A lysine on a short strand, flanked by helices, marked the site on a bacterial HEAT repeat domain-containing protein against which this nanobody was modelled. Every structure and every effect on binding described here came from computation, not experiment.

Target sequence: MSNKFLIQALQEHNLPVWDKLHIVLDLAEKKDNEIYPIILDFIEQPEFKRCKGTLIYALENYPPEPLFEKAIDWLIHGEFEVAHGAFNIINKISKLSGDQVDNAYEIIKTFSTNHQNERWRTELLNDVLDMFE

Starting nanobody: QVQLQESGGGLVQAGGSLRLSCAASGTTVSTNDTGWYRQAPGKEREFVATITSSGSTDYADSVKGRFTISRDNAKNTVYLQMNSLKPEDTAVYYCAVLLNGGLVREYWGQGTQVTVSS

Structure prediction before any mutation:
Amino acid sequence: MSNKFLIQALQEHNLPVWDKLHIVLDLAEKKDNEIYPIILDFIEQPEFKRCKGTLIYALENYPPEPLFEKAIDWLIHGEFEVAHGAFNIINKISKLSGDQVDNAYEIIKTFSTNHQNERWRTELLNDVLDMFE
Amino acid sequence: QVQLQESGGGLVQAGGSLRLSCAASGTTVSTNDTGWYRQAPGKEREFVATITSSGSTDYADSVKGRFTISRDNAKNTVYLQMNSLKPEDTAVYYCAVLLNGGLVREYWGQGTQVTVSS
Repeated sequence: MSNKFLIQALQEHNLPVWDKLHIVLDLAEKKDNEIYPIILDFIEQPEFKRCKGTLIYALENYPPEPLFEKAIDWLIHGEFEVAHGAFNIINKISKLSGDQVDNAYEIIKTFSTNHQNERWRTELLNDVLDMFE
Repeated sequence: QVQLQESGGGLVQAGGSLRLSCAASGTTVSTNDTGWYRQAPGKEREFVATITSSGSTDYADSVKGRFTISRDNAKNTVYLQMNSLKPEDTAVYYCAVLLNGGLVREYWGQGTQVTVSS
């Protein structure tokens, strides 16, 4: 079955969530360019609220740099699996603009100052800050 | 905050010379890789010259023998001496600093215009 046919099937209302996830994971493993924006859209939909970790895992098949700002948001606000998936994306990045890093540093520090976090999130945020030195 | 300020651009006749300066603050040029890039109207930004923390230099083929990158560590400043200028050297010239670590961070100046008239 062609990738284009599978993508068309994703846009039909009658597919169960699990069937959509299987199509997403299969196409992402093949690094399909048309599925990429669909994955980003699904992450924001309430239908996939409990499946964000799986969708972020699918994004690991794609270049991490364009995802940096989204990954910072997921790191801070996501539940355990989402935040750790975001860390995996960030950890693959080798080079960014200094302005991107400075902005992310400020966002994380501001969040940490204004919120009481669970130990696992505090440790994760500190690991990312250490990457920024 | 890392800040880079270019200066020394302007209008010059073909065959002339200009010296660009990149003054850095918030970082030191002696411990980081610094370079010059340029962007002509309607073109992508292209590499011109680099000087590493160890002092090694490299140049784009189009400028070899005409341009020289150097630095003054006491002034925290990197220079680009541009000789035998050609109309095709017309561009906005940008200074960039690469801060090394687990993640490489790249900082850019605002640019200085160089216009070479024929």

Numbering is sequential along each chain, without an antibody scheme. Initially, the binder's third complementarity-determining region (CDR3) lay along the strand bearing that lysine, Lys95, with binder residues 103 to 107 making the main contacts.

The first trial put phenylalanine in place of Leu103 and asparagine in place of Tyr107, and predicted affinity moved downward. The leucine had nestled against target Ile93 through Leu96 and Phe132, while the tyrosine had rested on target Gly98 and Asp102, hydrogen bonding to the latter. The variant could not be placed reliably, and neither replacement could be blamed alone.

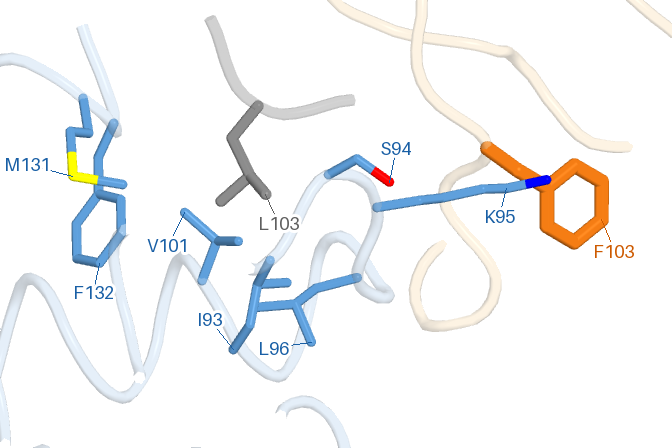
Phenylalanine (orange) in place of Leu103 (gray), overlaid on the earlier pose, with target residues including Ile93, Leu96 and Phe132 in blue. Dashes in these pictures mark polar contacts in a single prediction; the description keeps to bonds found in a majority of the models.

When isoleucine was introduced in place of Leu103, modelled binding improved. The new residue kept the contacts with target Ile93, Lys95, Leu96 and Phe132, gave up Ser94, and gained a backbone hydrogen bond with target Met131. Isoleucine branches close to the backbone and favors extended chains, which may have suited this largely hydrophobic patch. This design became the running best.

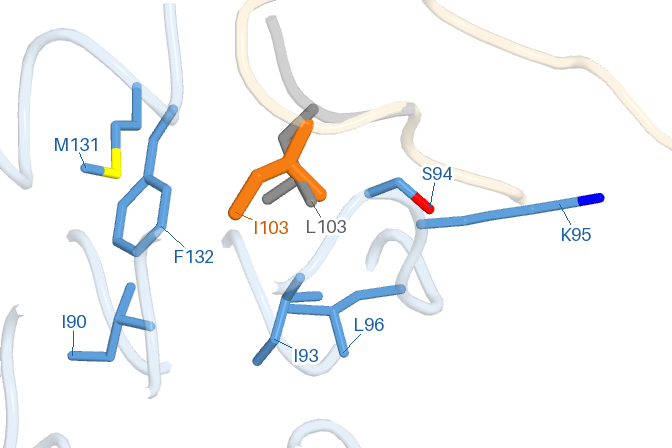
Isoleucine in place of Leu103, beside target Ile93, Leu96, Met131 and Phe132.

Proline in place of Ile103 was a large loss for predicted binding, leaving no dependable pose. Proline lacks an amide hydrogen and constrains the chain, so it probably disturbed both the backbone bond to target Met131 and the neighboring hydrophobic fit.

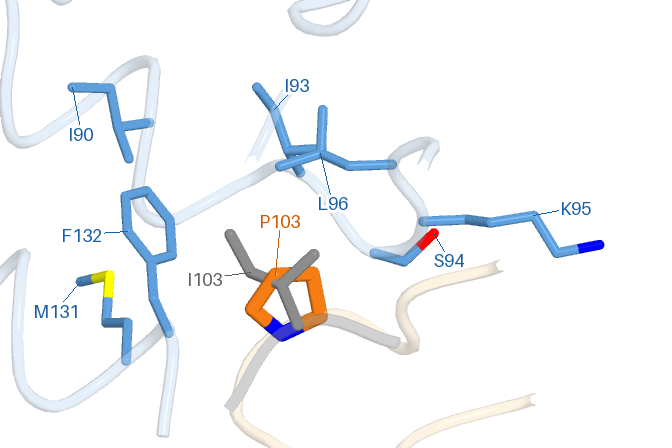
Proline in place of Ile103, beside target Ile93, Leu96, Met131 and Phe132.

As for glutamate in place of Tyr107, the binder was expected to bind far worse. Its position became uncertain, but a negative charge would plausibly be repelled by target Asp102, the tyrosine's hydrogen-bond partner, and no ring remained to cover target Gly98.

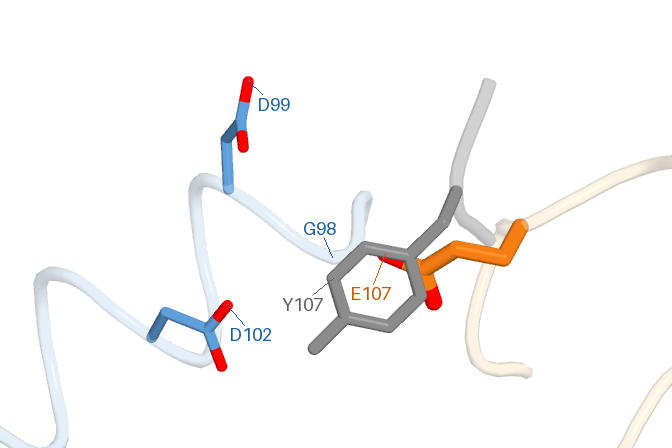
Glutamate in place of Tyr107, near target Gly98, Asp99 and Asp102.

With valine in place of Ile103, alanine in place of Val104 and tryptophan in place of Tyr107, computed affinity fell sharply. Val104 had leaned on target Lys95 and paired its backbone with target Ser94 and Leu96. No convincing complex emerged. Two smaller side chains may have thinned the packing, or the larger ring may have fitted poorly.

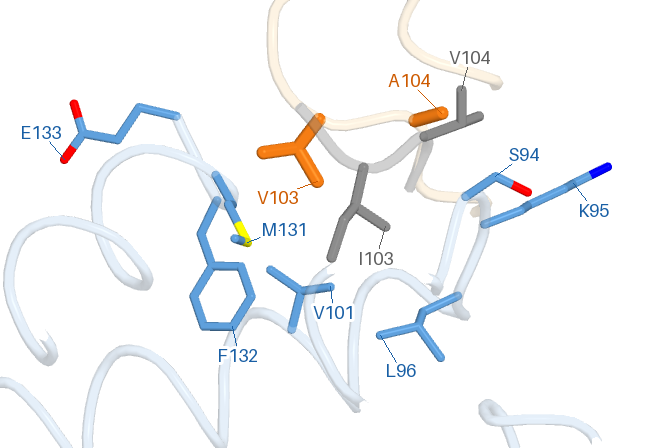
Valine in place of Ile103 and alanine in place of Val104, overlaid on the earlier pose near target Lys95, Leu96 and Phe132.

When phenylalanine entered the running best in place of Tyr107, predicted binding was greatly weakened and the pose became unreliable. This trial was especially informative because only a hydroxyl group was removed. The likely inference was that the hydrogen bond to target Asp102 mattered, and a ring alone was insufficient.

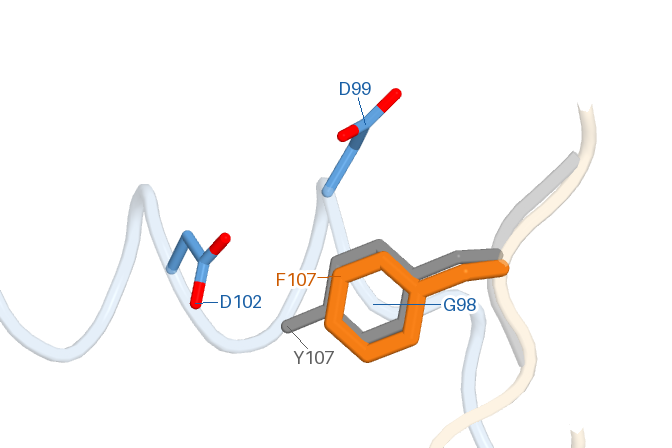
Phenylalanine in place of Tyr107, near target Gly98, Asp99 and Asp102.

Proline in place of both Gly102 and Ile103, with phenylalanine in place of Tyr107, was a heavy loss for modelled binding, with no trustworthy pose. Both Gly102 and Ile103 had made backbone bonds to target Met131. Since the other two replacements had each been damaging alone, little could be learned about binder position 102.

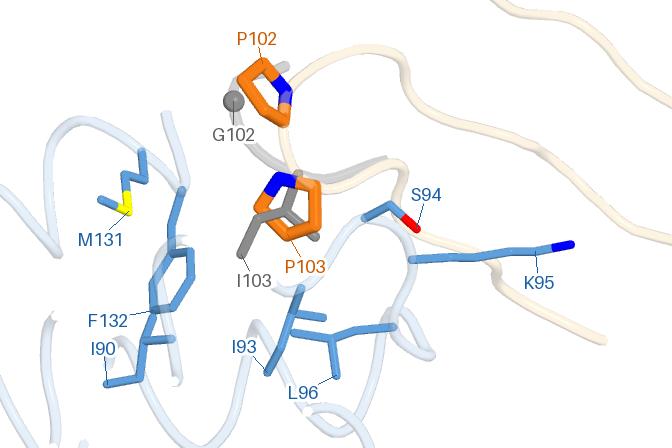
Prolines in place of Gly102 and Ile103, beside target Ile93, Met131 and Phe132.

As for asparagine in place of Leu98, isoleucine in place of Val104 and phenylalanine in place of Arg105, predicted binding ended up much worse. Leu98 had only grazed target Lys95, whereas Arg105 had lain against target Val101 and hydrogen bonded to the backbone of target Phe132. A phenylalanine side chain cannot donate such a bond, although three changes and an unresolved pose left the cause open.

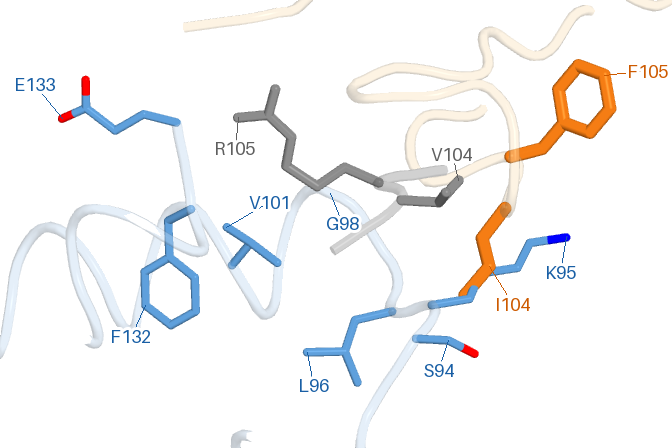
Isoleucine in place of Val104 and phenylalanine in place of Arg105, overlaid on the earlier pose near target Lys95, Val101 and Phe132.

With aspartate in place of Leu98, valine in place of Ile103 and histidine in place of Tyr107, expected affinity dropped steeply. The new contacts could not be assigned. Reduced packing around target Leu96 and Phe132, or a poorer reach to target Asp102, could have contributed.

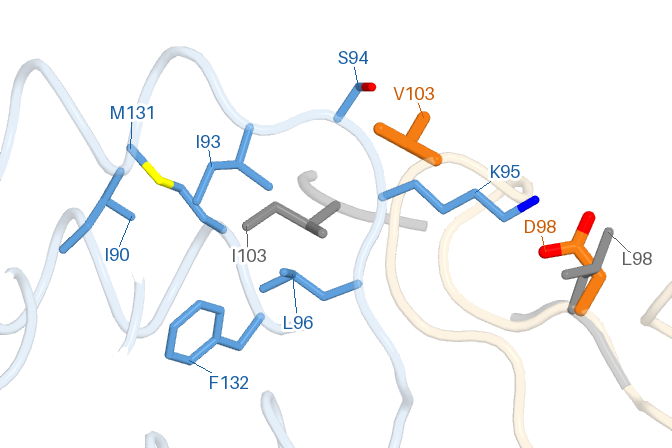
Aspartate in place of Leu98 and valine in place of Ile103, overlaid on the earlier pose near target Lys95, Leu96 and Phe132.

When tryptophan was introduced in place of Arg105, computed binding was severely weakened, and no clear pose remained. The rigid double ring presumably could not copy the flexible arginine in both touching target Val101 and reaching the backbone of target Phe132.

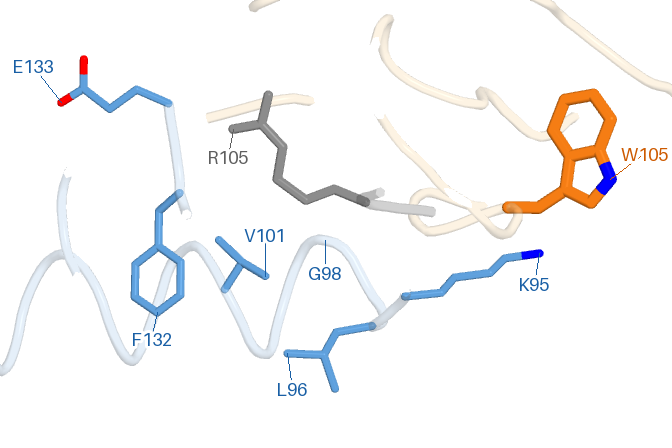
Tryptophan in place of Arg105, overlaid on the earlier pose near target Val101, Phe132 and Glu133.

Lysine in place of Arg105 was a gain for predicted binding and was carried forward. It preserved the contact with target Val101 and the hydrogen bond to the target's Phe132 backbone. A long, positively charged donor apparently suited this spot, though the unchanged contacts did not explain lysine's advantage.

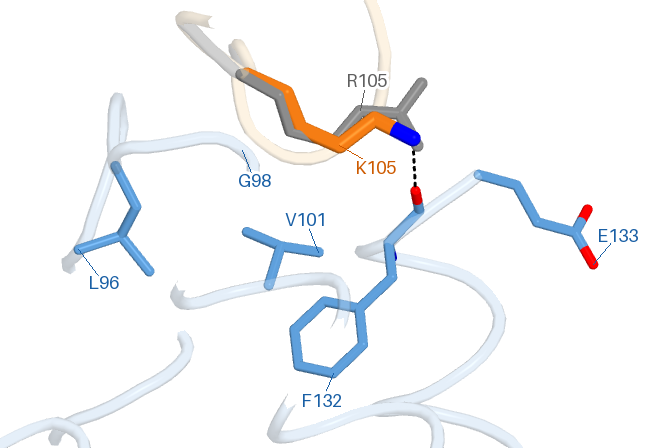
Lysine in place of Arg105, near target Val101, Phe132 and Glu133.

As for leucine in place of Asn100 and arginine in place of Gly102, the binder was predicted to bind about as well as before. Binder position 100 had no lasting target contact either way. Arginine traded glycine's backbone bonds with target Met131 and Glu133 for a hydrogen bond to target Asn91 and packing against Met131, perhaps an even exchange. The pair was not kept.

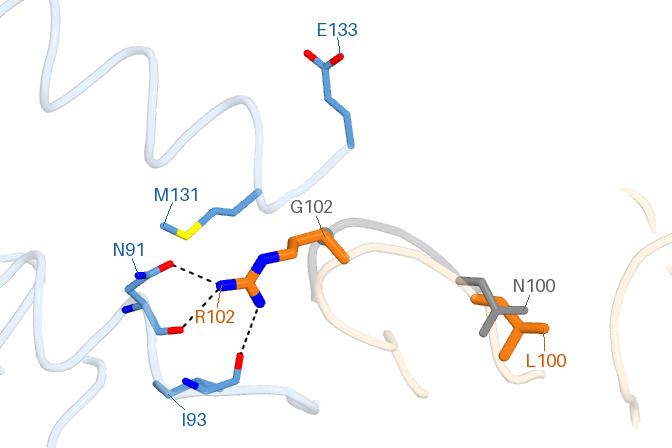
Leucine in place of Asn100 and arginine in place of Gly102, with target Asn91, Met131 and Glu133.

With leucine in place of Lys105, modelled affinity moved far downward and the binder lacked a credible placement. Leucine could in principle still touch target Val101, so the result pointed to the lost charge or the lost hydrogen bond to target Phe132.

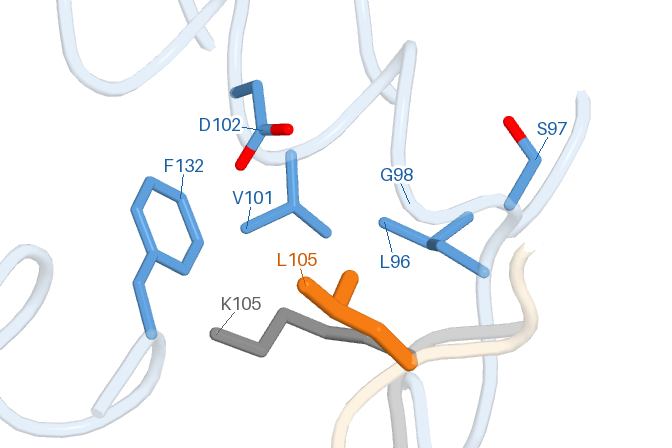
Leucine in place of Lys105, overlaid on the earlier pose near target Leu96, Val101 and Phe132.

When the running best received lysine in place of Gly101, valine in place of Ile103 and histidine in place of Glu106, predicted binding was greatly weakened. Gly101 had merely brushed target Glu133, but Glu106 had formed a salt bridge with target Lys95 and backbone bonds with target Leu96 and Gly98. Losing the bridge was one plausible cause and shrinking Ile103 another, with no firm pose to distinguish them.

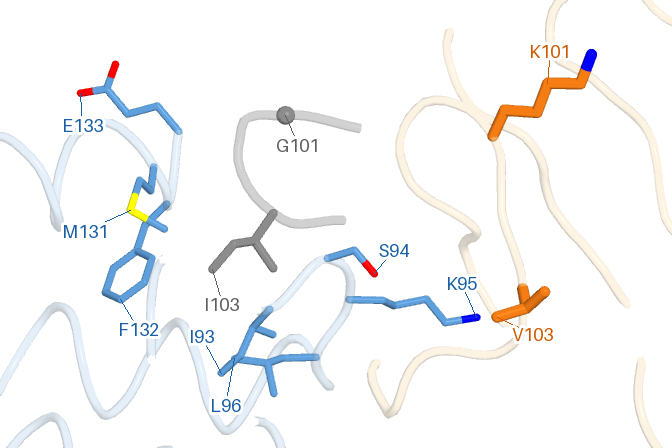
Lysine in place of Gly101 and valine in place of Ile103, overlaid on the earlier pose near target Leu96, Phe132 and Glu133.

Valine in place of Leu99, with arginine in place of Gly102, was a gain for computed binding, and both were kept. Arginine again engaged target Asn91 and Met131, now also bonding to the backbones of target Asn91 and Ile93. Binder position 99 made no persistent contact before or after. Valine may have adjusted the loop, but neither replacement was tested alone.

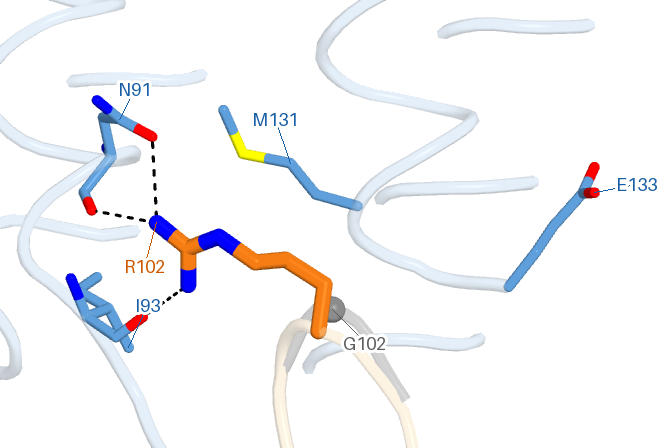
Arginine in place of Gly102, near target Asn91, Ile93, Met131 and Glu133.

As for leucine in place of Thr52, asparagine in place of Leu98 and leucine in place of Asn100, the binder ended up with better predicted binding, and all three joined the running best. Binder positions 52 (in CDR2) and 100 still had no consistent target contact, and position 98 still only skimmed target Lys95. Hydrogen bonds from Arg102 to target Ile93 and from Ile103 to target Met131 disappeared, so the contacts did not explain the gain.

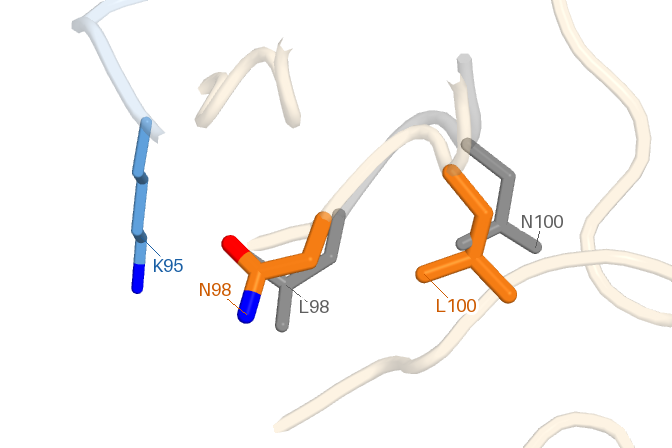
Asparagine in place of Leu98 and leucine in place of Asn100, with target Lys95.

With lysine in place of Glu106, expected affinity plunged and no reliable complex was found. The replacement removed the salt bridge and would have set a positive charge beside target Lys95, probably turning attraction into repulsion.

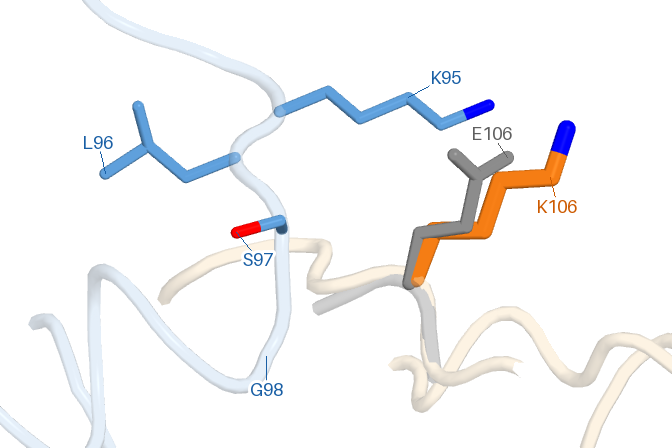
Lysine in place of Glu106, overlaid on the earlier pose near target Lys95, Leu96, Ser97 and Gly98.

The overall best design carried Leu52, Asn98, Val99, Leu100, Arg102, Ile103 and Lys105. It had a confidently modelled interface and was predicted to bind far better than the starting nanobody.

Final sequence: QVQLQESGGGLVQAGGSLRLSCAASGTTVSTNDTGWYRQAPGKEREFVATILSSGSTDYADSVKGRFTISRDNAKNTVYLQMNSLKPEDTAVYYCAVNVLGRIVKEYWGQGTQVTVSS

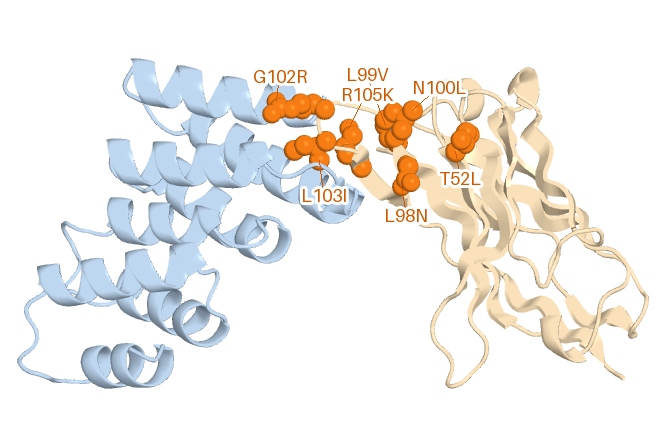
The whole final complex, with the target pale blue, the binder pale orange and side chains that differ from the start as orange spheres.

The predictions favored a CDR3 whose residues 102 to 107 carried the interface, with Val104 and Glu106 pairing their backbones with target Ser94, Leu96 and Gly98. Along that stretch, they favored isoleucine at 103 for the target's hydrophobic patch, a flexible positive donor at 105 (preferably lysine) for its Phe132 backbone, glutamate at 106 for its Lys95, and tyrosine at 107 for its Asp102. Arginine at 102 reached target Asn91, though its own benefit was never isolated. The clearest things to avoid were proline at 103, hydrophobic or aromatic side chains at 105, a positive charge at 106, and loss of the tyrosine hydroxyl at 107.